# Fitting a minibinder to shikimate kinase

The starting design is an 84-residue minibinder that rests two helices against shikimate kinase from Methanomethylovorans. All structures and binding outcomes here are computed, and none has been measured.

Target sequence: MNITMIGMPGSGKTSIGREVARILECDFVDIDQLVRKKAGLSLQDIIDTEGDEALVKMEEKIVVGLKINDRMVISPGGSIVYSDKAMNYLKEKTIIIFLHTPLSRVKQQINNQDSRGIVGLKGRSFEILFAERFPLYQKYADMSIDIGDRDTISSVAAKIVEAVRYVPEK

Starting design: MSARELLRHLRTFLEIMSEASDSDKREIFEYYRPYLIEAEAAYRRDPGAFRRIDPNAAEHFAALASVLSPEALQELRDGVRRAQ

Structure prediction before any mutation:
Amino acid sequence: MNITMIGMPGSGKTSIGREVARILECDFVDIDQLVRKKAGLSLQDIIDTEGDEALVKMEEKIVVGLKINDRMVISPGGSIVYSDKAMNYLKEKTIIIFLHTPLSRVKQQINNQDSRGIVGLKGRSFEILFAERFPLYQKYADMSIDIGDRDTISSVAAKIVEAVRYVPEK
Amino acid sequence: MSARELLRHLRTFLEIMSEASDSDKREIFEYYRPYLIEAEAAYRRDPGAFRRIDPNAAEHFAALASVLSPEALQELRDGVRRAQ
Repeated sequence: MNITMIGMPGSGKTSIGREVARILECDFVDIDQLVRKKAGLSLQDIIDTEGDEALVKMEEKIVVGLKINDRMVISPGGSIVYSDKAMNYLKEKTIIIFLHTPLSRVKQQINNQDSRGIVGLKGRSFEILFAERFPLYQKYADMSIDIGDRDTISSVAAKIVEAVRYVPEK
Repeated sequence: MSARELLRHLRTFLEIMSEASDSDKREIFEYYRPYLIEAEAAYRRDPGAFRRIDPNAAEHFAALASVLSPEALQELRDGVRRAQ
């Protein structure tokens, strides 16, 4: 069984995905880390020098080149949903889980740390970006998990582990 | 689209509109227009399906009239009529 975690930047998808991988004893793959390693640059530096589309293409190339044969939890960047090719590859080979974190909570996370390396922000409000991406996340997701006020990394990971246990594969 | 999925779109739209600047509201509506039309049409056919998921469903649908401009609200109502 393979799992893909999607959601907005600041949704917690990487930290929650890492915990899911730990519980299920799966490999964890952080696509943003692979992009940074391959480029030798931060995600923001790639955007600044080569543009938004170049970053999306790099992510797409890495995703479609993954060997998804074993138990894996994959955490792509929040902009992966702009690549129909990458999303169809992931949908064929994994269970795609959308982490629906409320806008206010995502904005809080971004304001604190991680406003850099976000495709499509170029003088746009985060509200517009969220409105643009949310329908794409819901379109590609096999499951959507709502993040509540009292949820922790552990509690959300436990919900995901329980949800995938009953996926009809057997 | 299921009632659960449509309700998720509606509630998320209302959340975004509550935080958005006035200058962004038309563009946000354009992203959500087809989902709002489908949600409103489905709600009119079977309000109980929505209320079983969220007891406040009626309030969420009513909020569209207060967050949309008169022009956008008319566009929504016209779209719902066509979707019948």

Residues numbered 100 or higher belong to the target, and all the others discussed belong to the binder. The binder's first helix sets Thr12 and Ile16 against a nonpolar patch formed by Leu103, Phe130, Ala131 and Phe134. Salt bridges flank it, from Arg8 to Asp146 and from Glu19 to Lys107. The second helix follows the target from the loop at Arg124 along a helix to Pro135.

## The two contact helices

What happens with tryptophan in place of both Ile16 and Tyr35, and leucine in place of Glu19? The calculation strongly disfavors this step and cannot place the binder reliably. Tryptophan may be too bulky for the space Ile16 fills, and leucine cannot keep the salt bridge to Lys107, but the effects cannot be separated. The starting design remains the reference, the best design so far and the base for the next step.

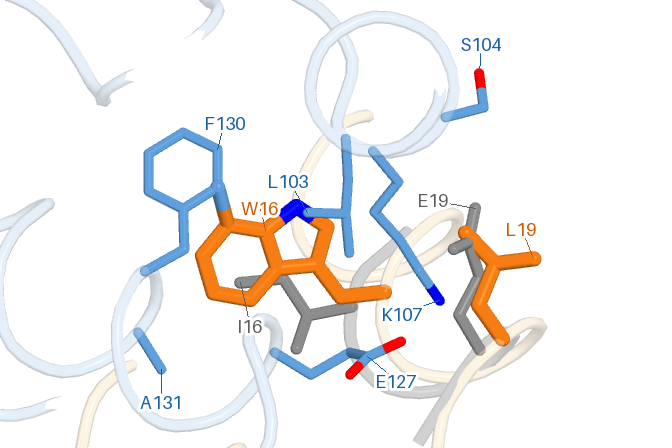
Tryptophan in place of Ile16 and leucine in place of Glu19, with old side chains gray, new ones orange, and target residues including Leu103, Lys107 and Phe130 blue. Throughout, dashed lines are the polar contacts of just the one model drawn; the text goes by what most predictions agree on, which may be fewer bonds.

Does lysine in place of Arg33 matter? Predicted binding is about the same, so the reference stands. Neither positively charged side chain makes lasting contact with the target from this spot on the second helix.

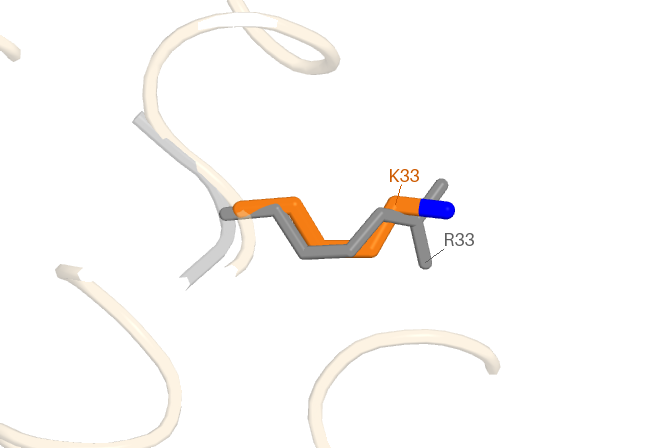
Lysine in place of Arg33, with no target residue near enough to draw.

What about glutamine in place of Glu27, glutamate in place of Tyr35 and tyrosine in place of Leu76? This variant is expected to be a stronger binder and becomes the reference. Position 27 gives up its salt bridge to Arg124 but stays against Ile128, position 35 leaves Pro135, and position 76, on the fifth helix, has no stable target contact either way.

Meanwhile, Tyr32 gains a hydrogen bond to the Ala131 backbone and contact with Phe134, while the first helix loses some packing. This mixed exchange does not clearly explain the gain.

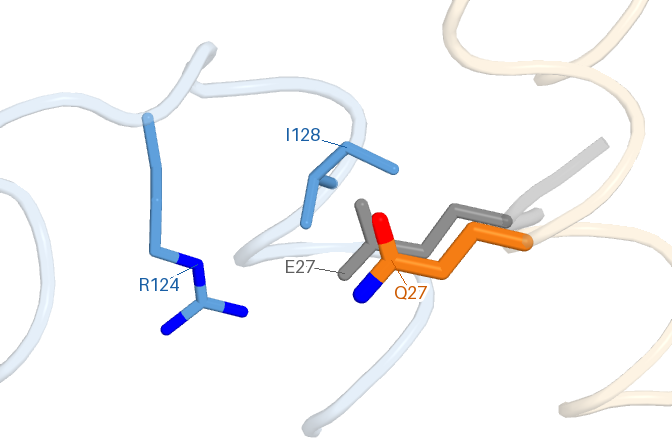
Glutamine in place of Glu27, beside the target's Arg124 and Ile128.

## Around the target's Ser125

How does glutamate in place of Asp24 fare? It is predicted to destabilize the complex and is dropped. Both acids, early in the second helix, hydrogen-bond to Ser125 and touch Ile128. The longer one brings its negative charge near Glu127, which may be the cost, and Arg8 also loses a hydrogen bond to Gln138.

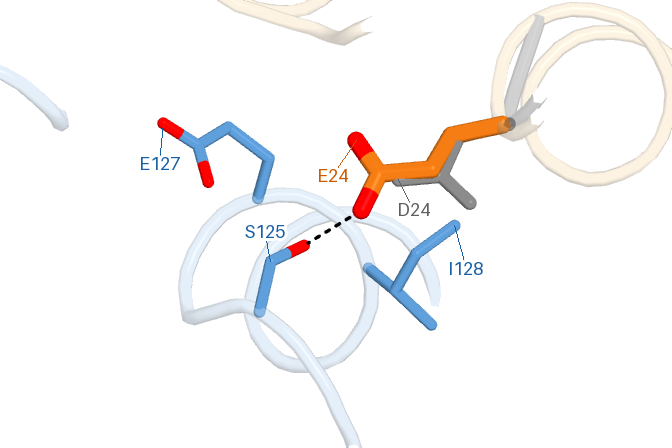
Glutamate in place of Asp24, with the target's Ser125, Glu127 and Ile128.

What if glutamate in place of Asp24 comes with tyrosine in place of Ala20 and valine in place of Ile28? A much weaker binder is expected, and the reference is unchanged. With no trustworthy bound structure, the cause is uncertain. Ala20, in the loop between the helices, only grazes Glu127, so tyrosine adds considerable bulk there, while valine trims a side chain lying against Ile128 and Ala131.

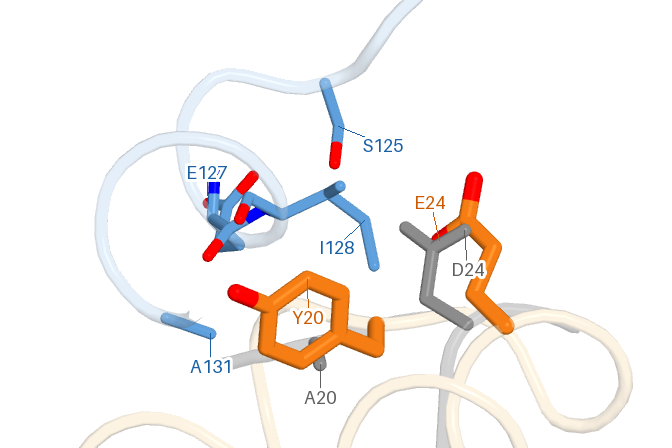
Tyrosine in place of Ala20 and glutamate in place of Asp24, overlaid on the reference's pose near the target's Ser125, Glu127 and Ile128.

And asparagine in place of Asp24, alone? This is strongly disfavored by the calculation, so aspartate stays. The amide is similar in size but uncharged, and may be a poorer partner for Ser125. That is only an inference, since the model finds no convincing way to seat this variant.

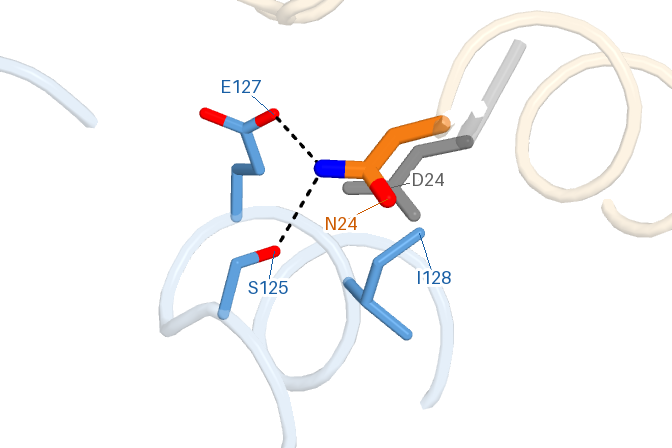
Asparagine in place of Asp24, near the target's Ser125, Glu127 and Ile128.

## The central nonpolar patch

What follows from lysine in place of Glu15, alanine in place of Ile16 and histidine in place of Tyr32? The trio is predicted to destabilize the complex severely and is discarded. No dependable pose emerges. In the reference, Glu15 hydrogen-bonds to the Leu103 backbone, Ile16 sits on the patch, and Tyr32 covers Ala131, Phe134 and Pro135. Reversing a charge and shrinking two side chains could disturb all of these.

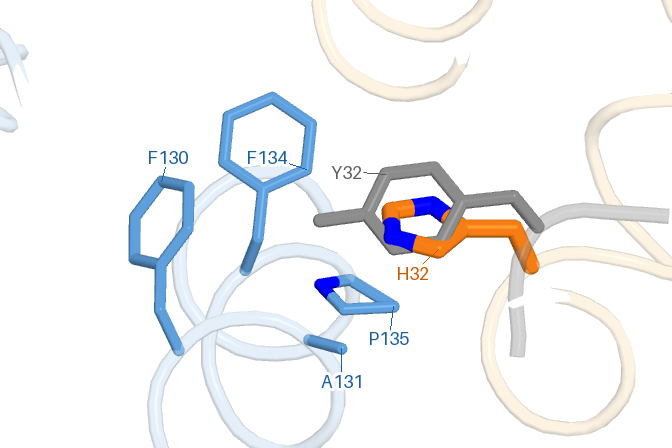
Histidine in place of Tyr32, by the target's Ala131, Phe134 and Pro135.

How do the same positions respond to isoleucine in place of Glu15, valine in place of Ile16 and phenylalanine in place of Tyr32? This too is expected to be a much weaker binder and is not kept. Its placement is unresolved, but the new side chains at 15 and 32 cannot form the old hydrogen bonds to the target's backbone, which may contribute.

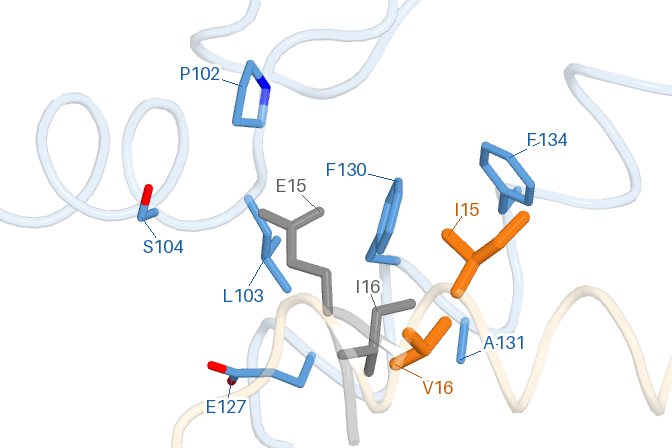
Valine in place of Ile16 and isoleucine in place of Glu15, with target residues including Pro102, Leu103 and Phe130.

What does valine in place of Ile16 do by itself? The prediction hardly moves, and the reference keeps isoleucine. Valine, one carbon smaller, still reaches Phe130 but no longer Leu103 or Ala131. This substitution alone therefore does not account for the previous result.

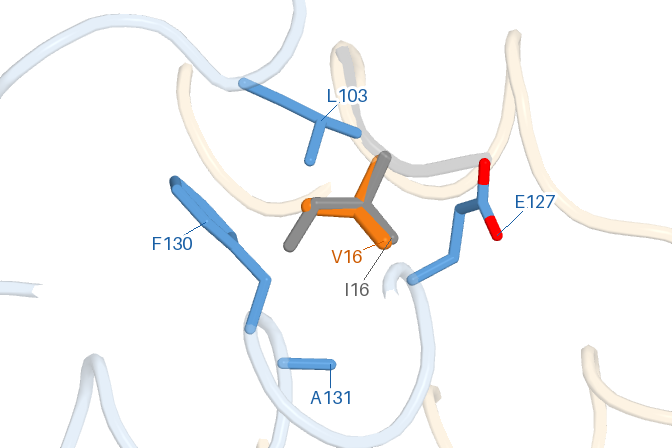
Valine in place of Ile16, among the target's Leu103, Glu127, Phe130 and Ala131.

## The second helix and the target's Pro135

What comes of phenylalanine in place of His9, valine in place of Ile28 and tyrosine in place of Glu35? The calculation favors the combination, and all three enter the reference. On the first helix, Phe9 forfeits histidine's hydrogen bond to Gln138 but still lies against Phe134 and Gln138, and adds Pro135. The restored Tyr35 also meets Pro135.

Aromatic rings pack well against proline, which plausibly outweighs the losses: Val28 keeps Ala131 but leaves Ile128, and Glu5 and Arg8 lose hydrogen bonds to Gln138. No single substitution can be credited.

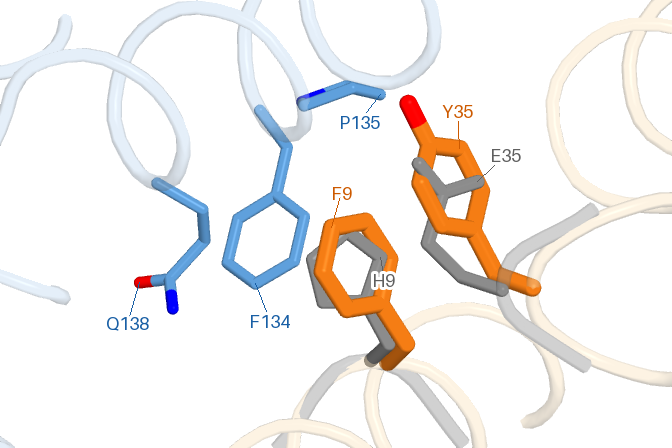
Phenylalanine in place of His9 and tyrosine in place of Glu35, around the target's Phe134, Pro135 and Gln138.

How does lysine in place of Arg33 behave in this new setting? The computed outcome is again essentially unchanged, and arginine stays. As before, neither residue consistently touches the target.

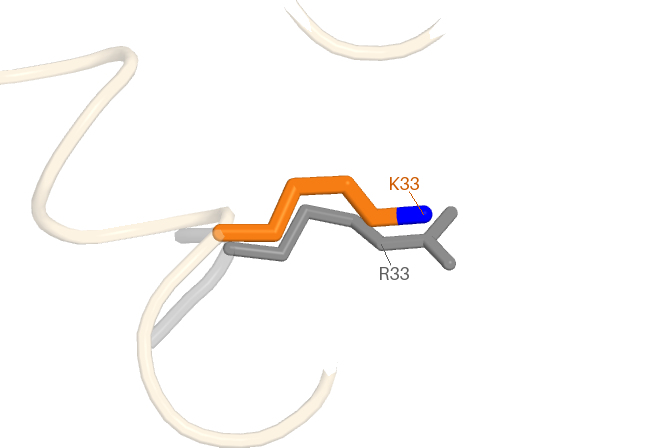
Lysine in place of Arg33, with no target residue within drawing distance.

What is the effect of glycine in place of Tyr31, arginine in place of Tyr32 and leucine in place of Tyr35? The step is heavily disfavored by the calculation and is set aside. Gly31 loses the contacts with Ala131 and Glu132, including a hydrogen bond to the latter. Arg32 keeps the backbone bond to Ala131 but not the packing on Phe134 and Pro135. Positions 35 and 9 also part from Pro135. Stripping away so much aromatic surface is the likely cause, and glycine may loosen the helix too.

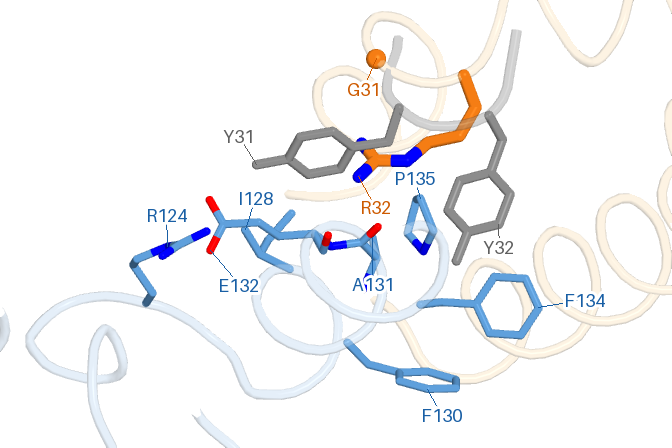
Arginine in place of Tyr32 and glycine in place of Tyr31, with target residues including Ala131, Glu132, Phe134 and Pro135.

What about phenylalanine in place of Tyr32 on its own? It is predicted to stabilize the complex and joins the reference. The ring stays on Ala131 and Phe134, losing the backbone hydrogen bond and its contact with Pro135. Perhaps the hydroxyl's bond did not repay the cost of leaving water. The first helix adjusts as well: Arg8 takes over from Thr12 in hydrogen-bonding to His100, and reaches Ser144. This substitution appeared earlier in a disfavored trio, so a group's result need not apply to each member.

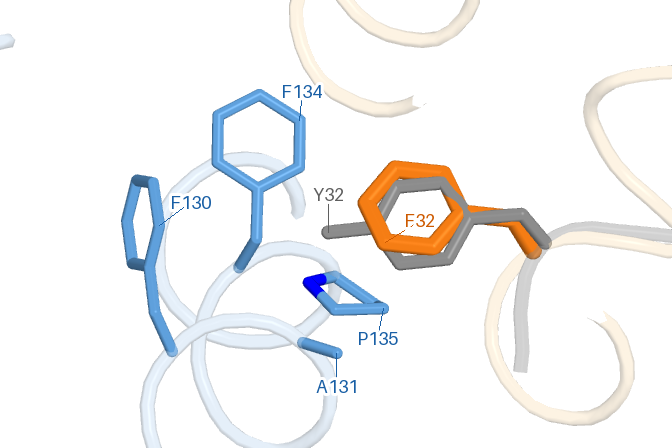
Phenylalanine in place of Tyr32, beside the target's Phe130, Ala131, Phe134 and Pro135.

## The first helix and the target's Leu103

What happens with asparagine in place of Glu15, tyrosine in place of Ala20 and proline in place of Gln27? The variant is expected to bind far more weakly, so the reference holds. The shorter Asn15 only brushes Leu103, losing glutamate's hydrogen bonds to that backbone and to His100. The Glu19 salt bridge and Arg8's bond to His100 also disappear. Tyr20 adds contact with Ile128 and Pro27 retains it, though proline may strain the second helix.

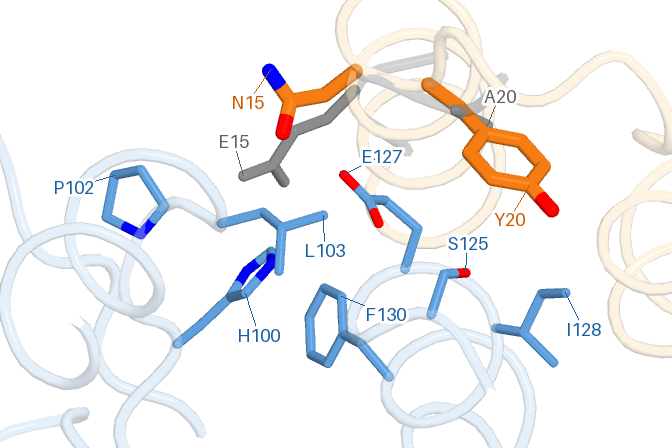
Asparagine in place of Glu15 and tyrosine in place of Ala20, with target residues including His100, Leu103, Glu127 and Ile128.

How about tryptophan in place of Glu15, valine in place of Glu19 and phenylalanine in place of Tyr31? The calculation disfavors them, and none is carried forward. Trp15 rests on Pro102 without glutamate's hydrogen bonds. Val19 touches only Glu127, giving up the bridge to Lys107, and Phe31 keeps its packing but cannot hydrogen-bond to Glu132. Nonpolar contact apparently does not make up for these polar links.

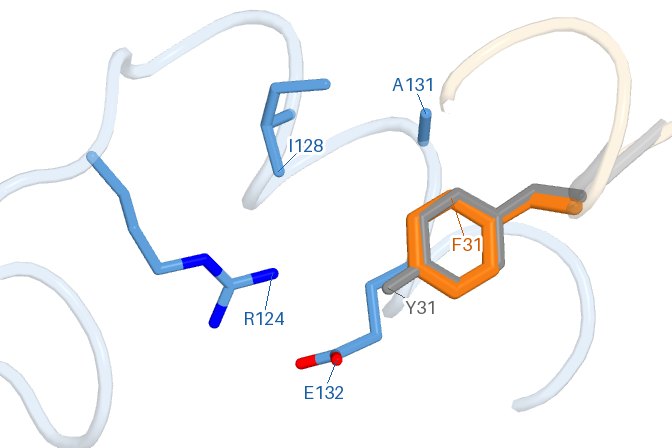
Phenylalanine in place of Tyr31, near the target's Ile128, Ala131 and Glu132.

What results from serine in place of both Arg11 and Ala20, with phenylalanine in place of Ile16? A weaker binder is expected, leaving the reference as it is. Position 11 has no persistent target contact before or after. Ser20 meets Glu127 more lightly than alanine does, and Phe16 stays on the patch but leaves Glu127. Nearby, Thr12 loses Phe130, and Arg8 and Glu15 lose their bonds to His100, suggesting a shifted helix.

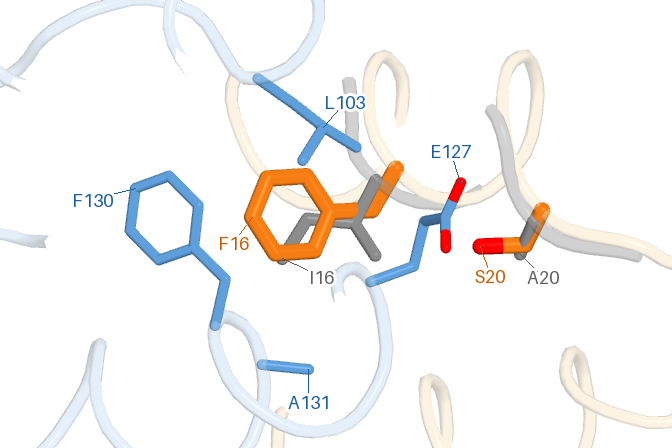
Phenylalanine in place of Ile16 and serine in place of Ala20, by the target's Leu103, Glu127 and Phe130.

And phenylalanine in place of Ile16 without the serines? It is also predicted to destabilize the complex, so isoleucine remains. The ring touches Leu103, Phe130 and Ala131. Although Thr12 gains a hydrogen bond to His100, it again loses Phe130, and Glu15 again loses its bond to His100. The larger side chain seems to fit at its neighbors' expense.

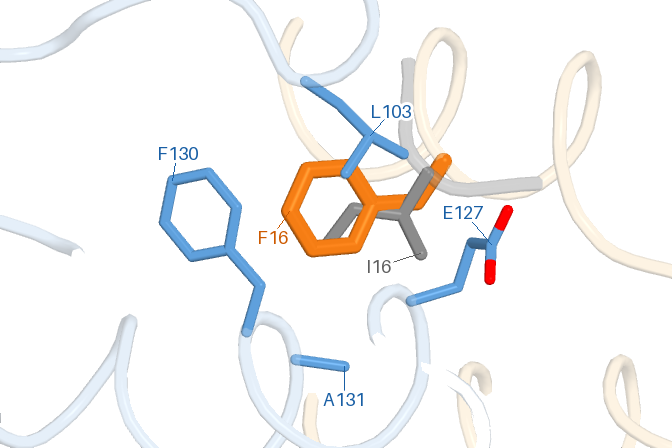
Phenylalanine in place of Ile16, among the target's Leu103, Glu127, Phe130 and Ala131.

## The whole interface

The best design overall is: MSARELLRFLRTFLEIMSEASDSDKRQVFEYFRPYLIEAEAAYRRDPGAFRRIDPNAAEHFAALASVLSPEALQEYRDGVRRAQ

It has phenylalanine in place of His9 and Tyr32, glutamine in place of Glu27, valine in place of Ile28 and tyrosine in place of Leu76. It is expected to be a much stronger binder than the starting design, and its interface is modelled with confidence.

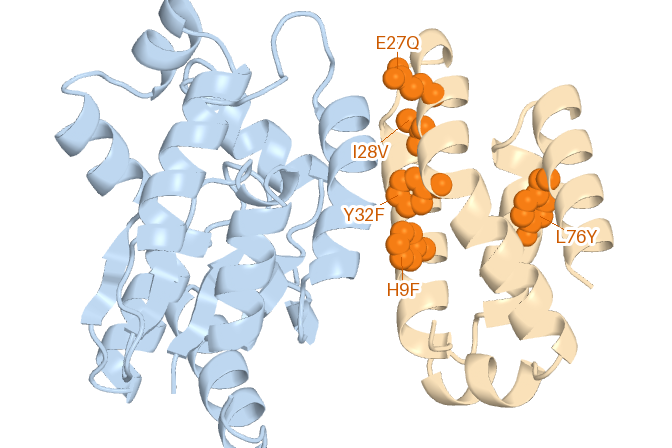
The final complex, with the target pale blue, the binder pale orange, and side chains that differ from the start as orange spheres.

The predictions favor aromatic cover over the target's helix from Ala131 to Gln138, supplied by Phe9, Tyr31, Phe32 and Tyr35. In this setting, position 32 does better without a hydroxyl. Position 16 suits a branched aliphatic side chain: valine does about as well as isoleucine, while phenylalanine is disfavored.

Around that center, the favored design keeps polar partners: Arg8 for Asp146 and His100, Glu15 for His100 and the Leu103 backbone, Glu19 for Lys107, and Asp24 for Ser125. Of these, only Asp24 is tested alone, and both glutamate and asparagine fall short of it. Position 33 accepts arginine or lysine. The predictions argue against extra bulk at 16 and, on the evidence of combined substitutions, against replacing Glu15 or Glu19 or stripping the second helix of its aromatic rings.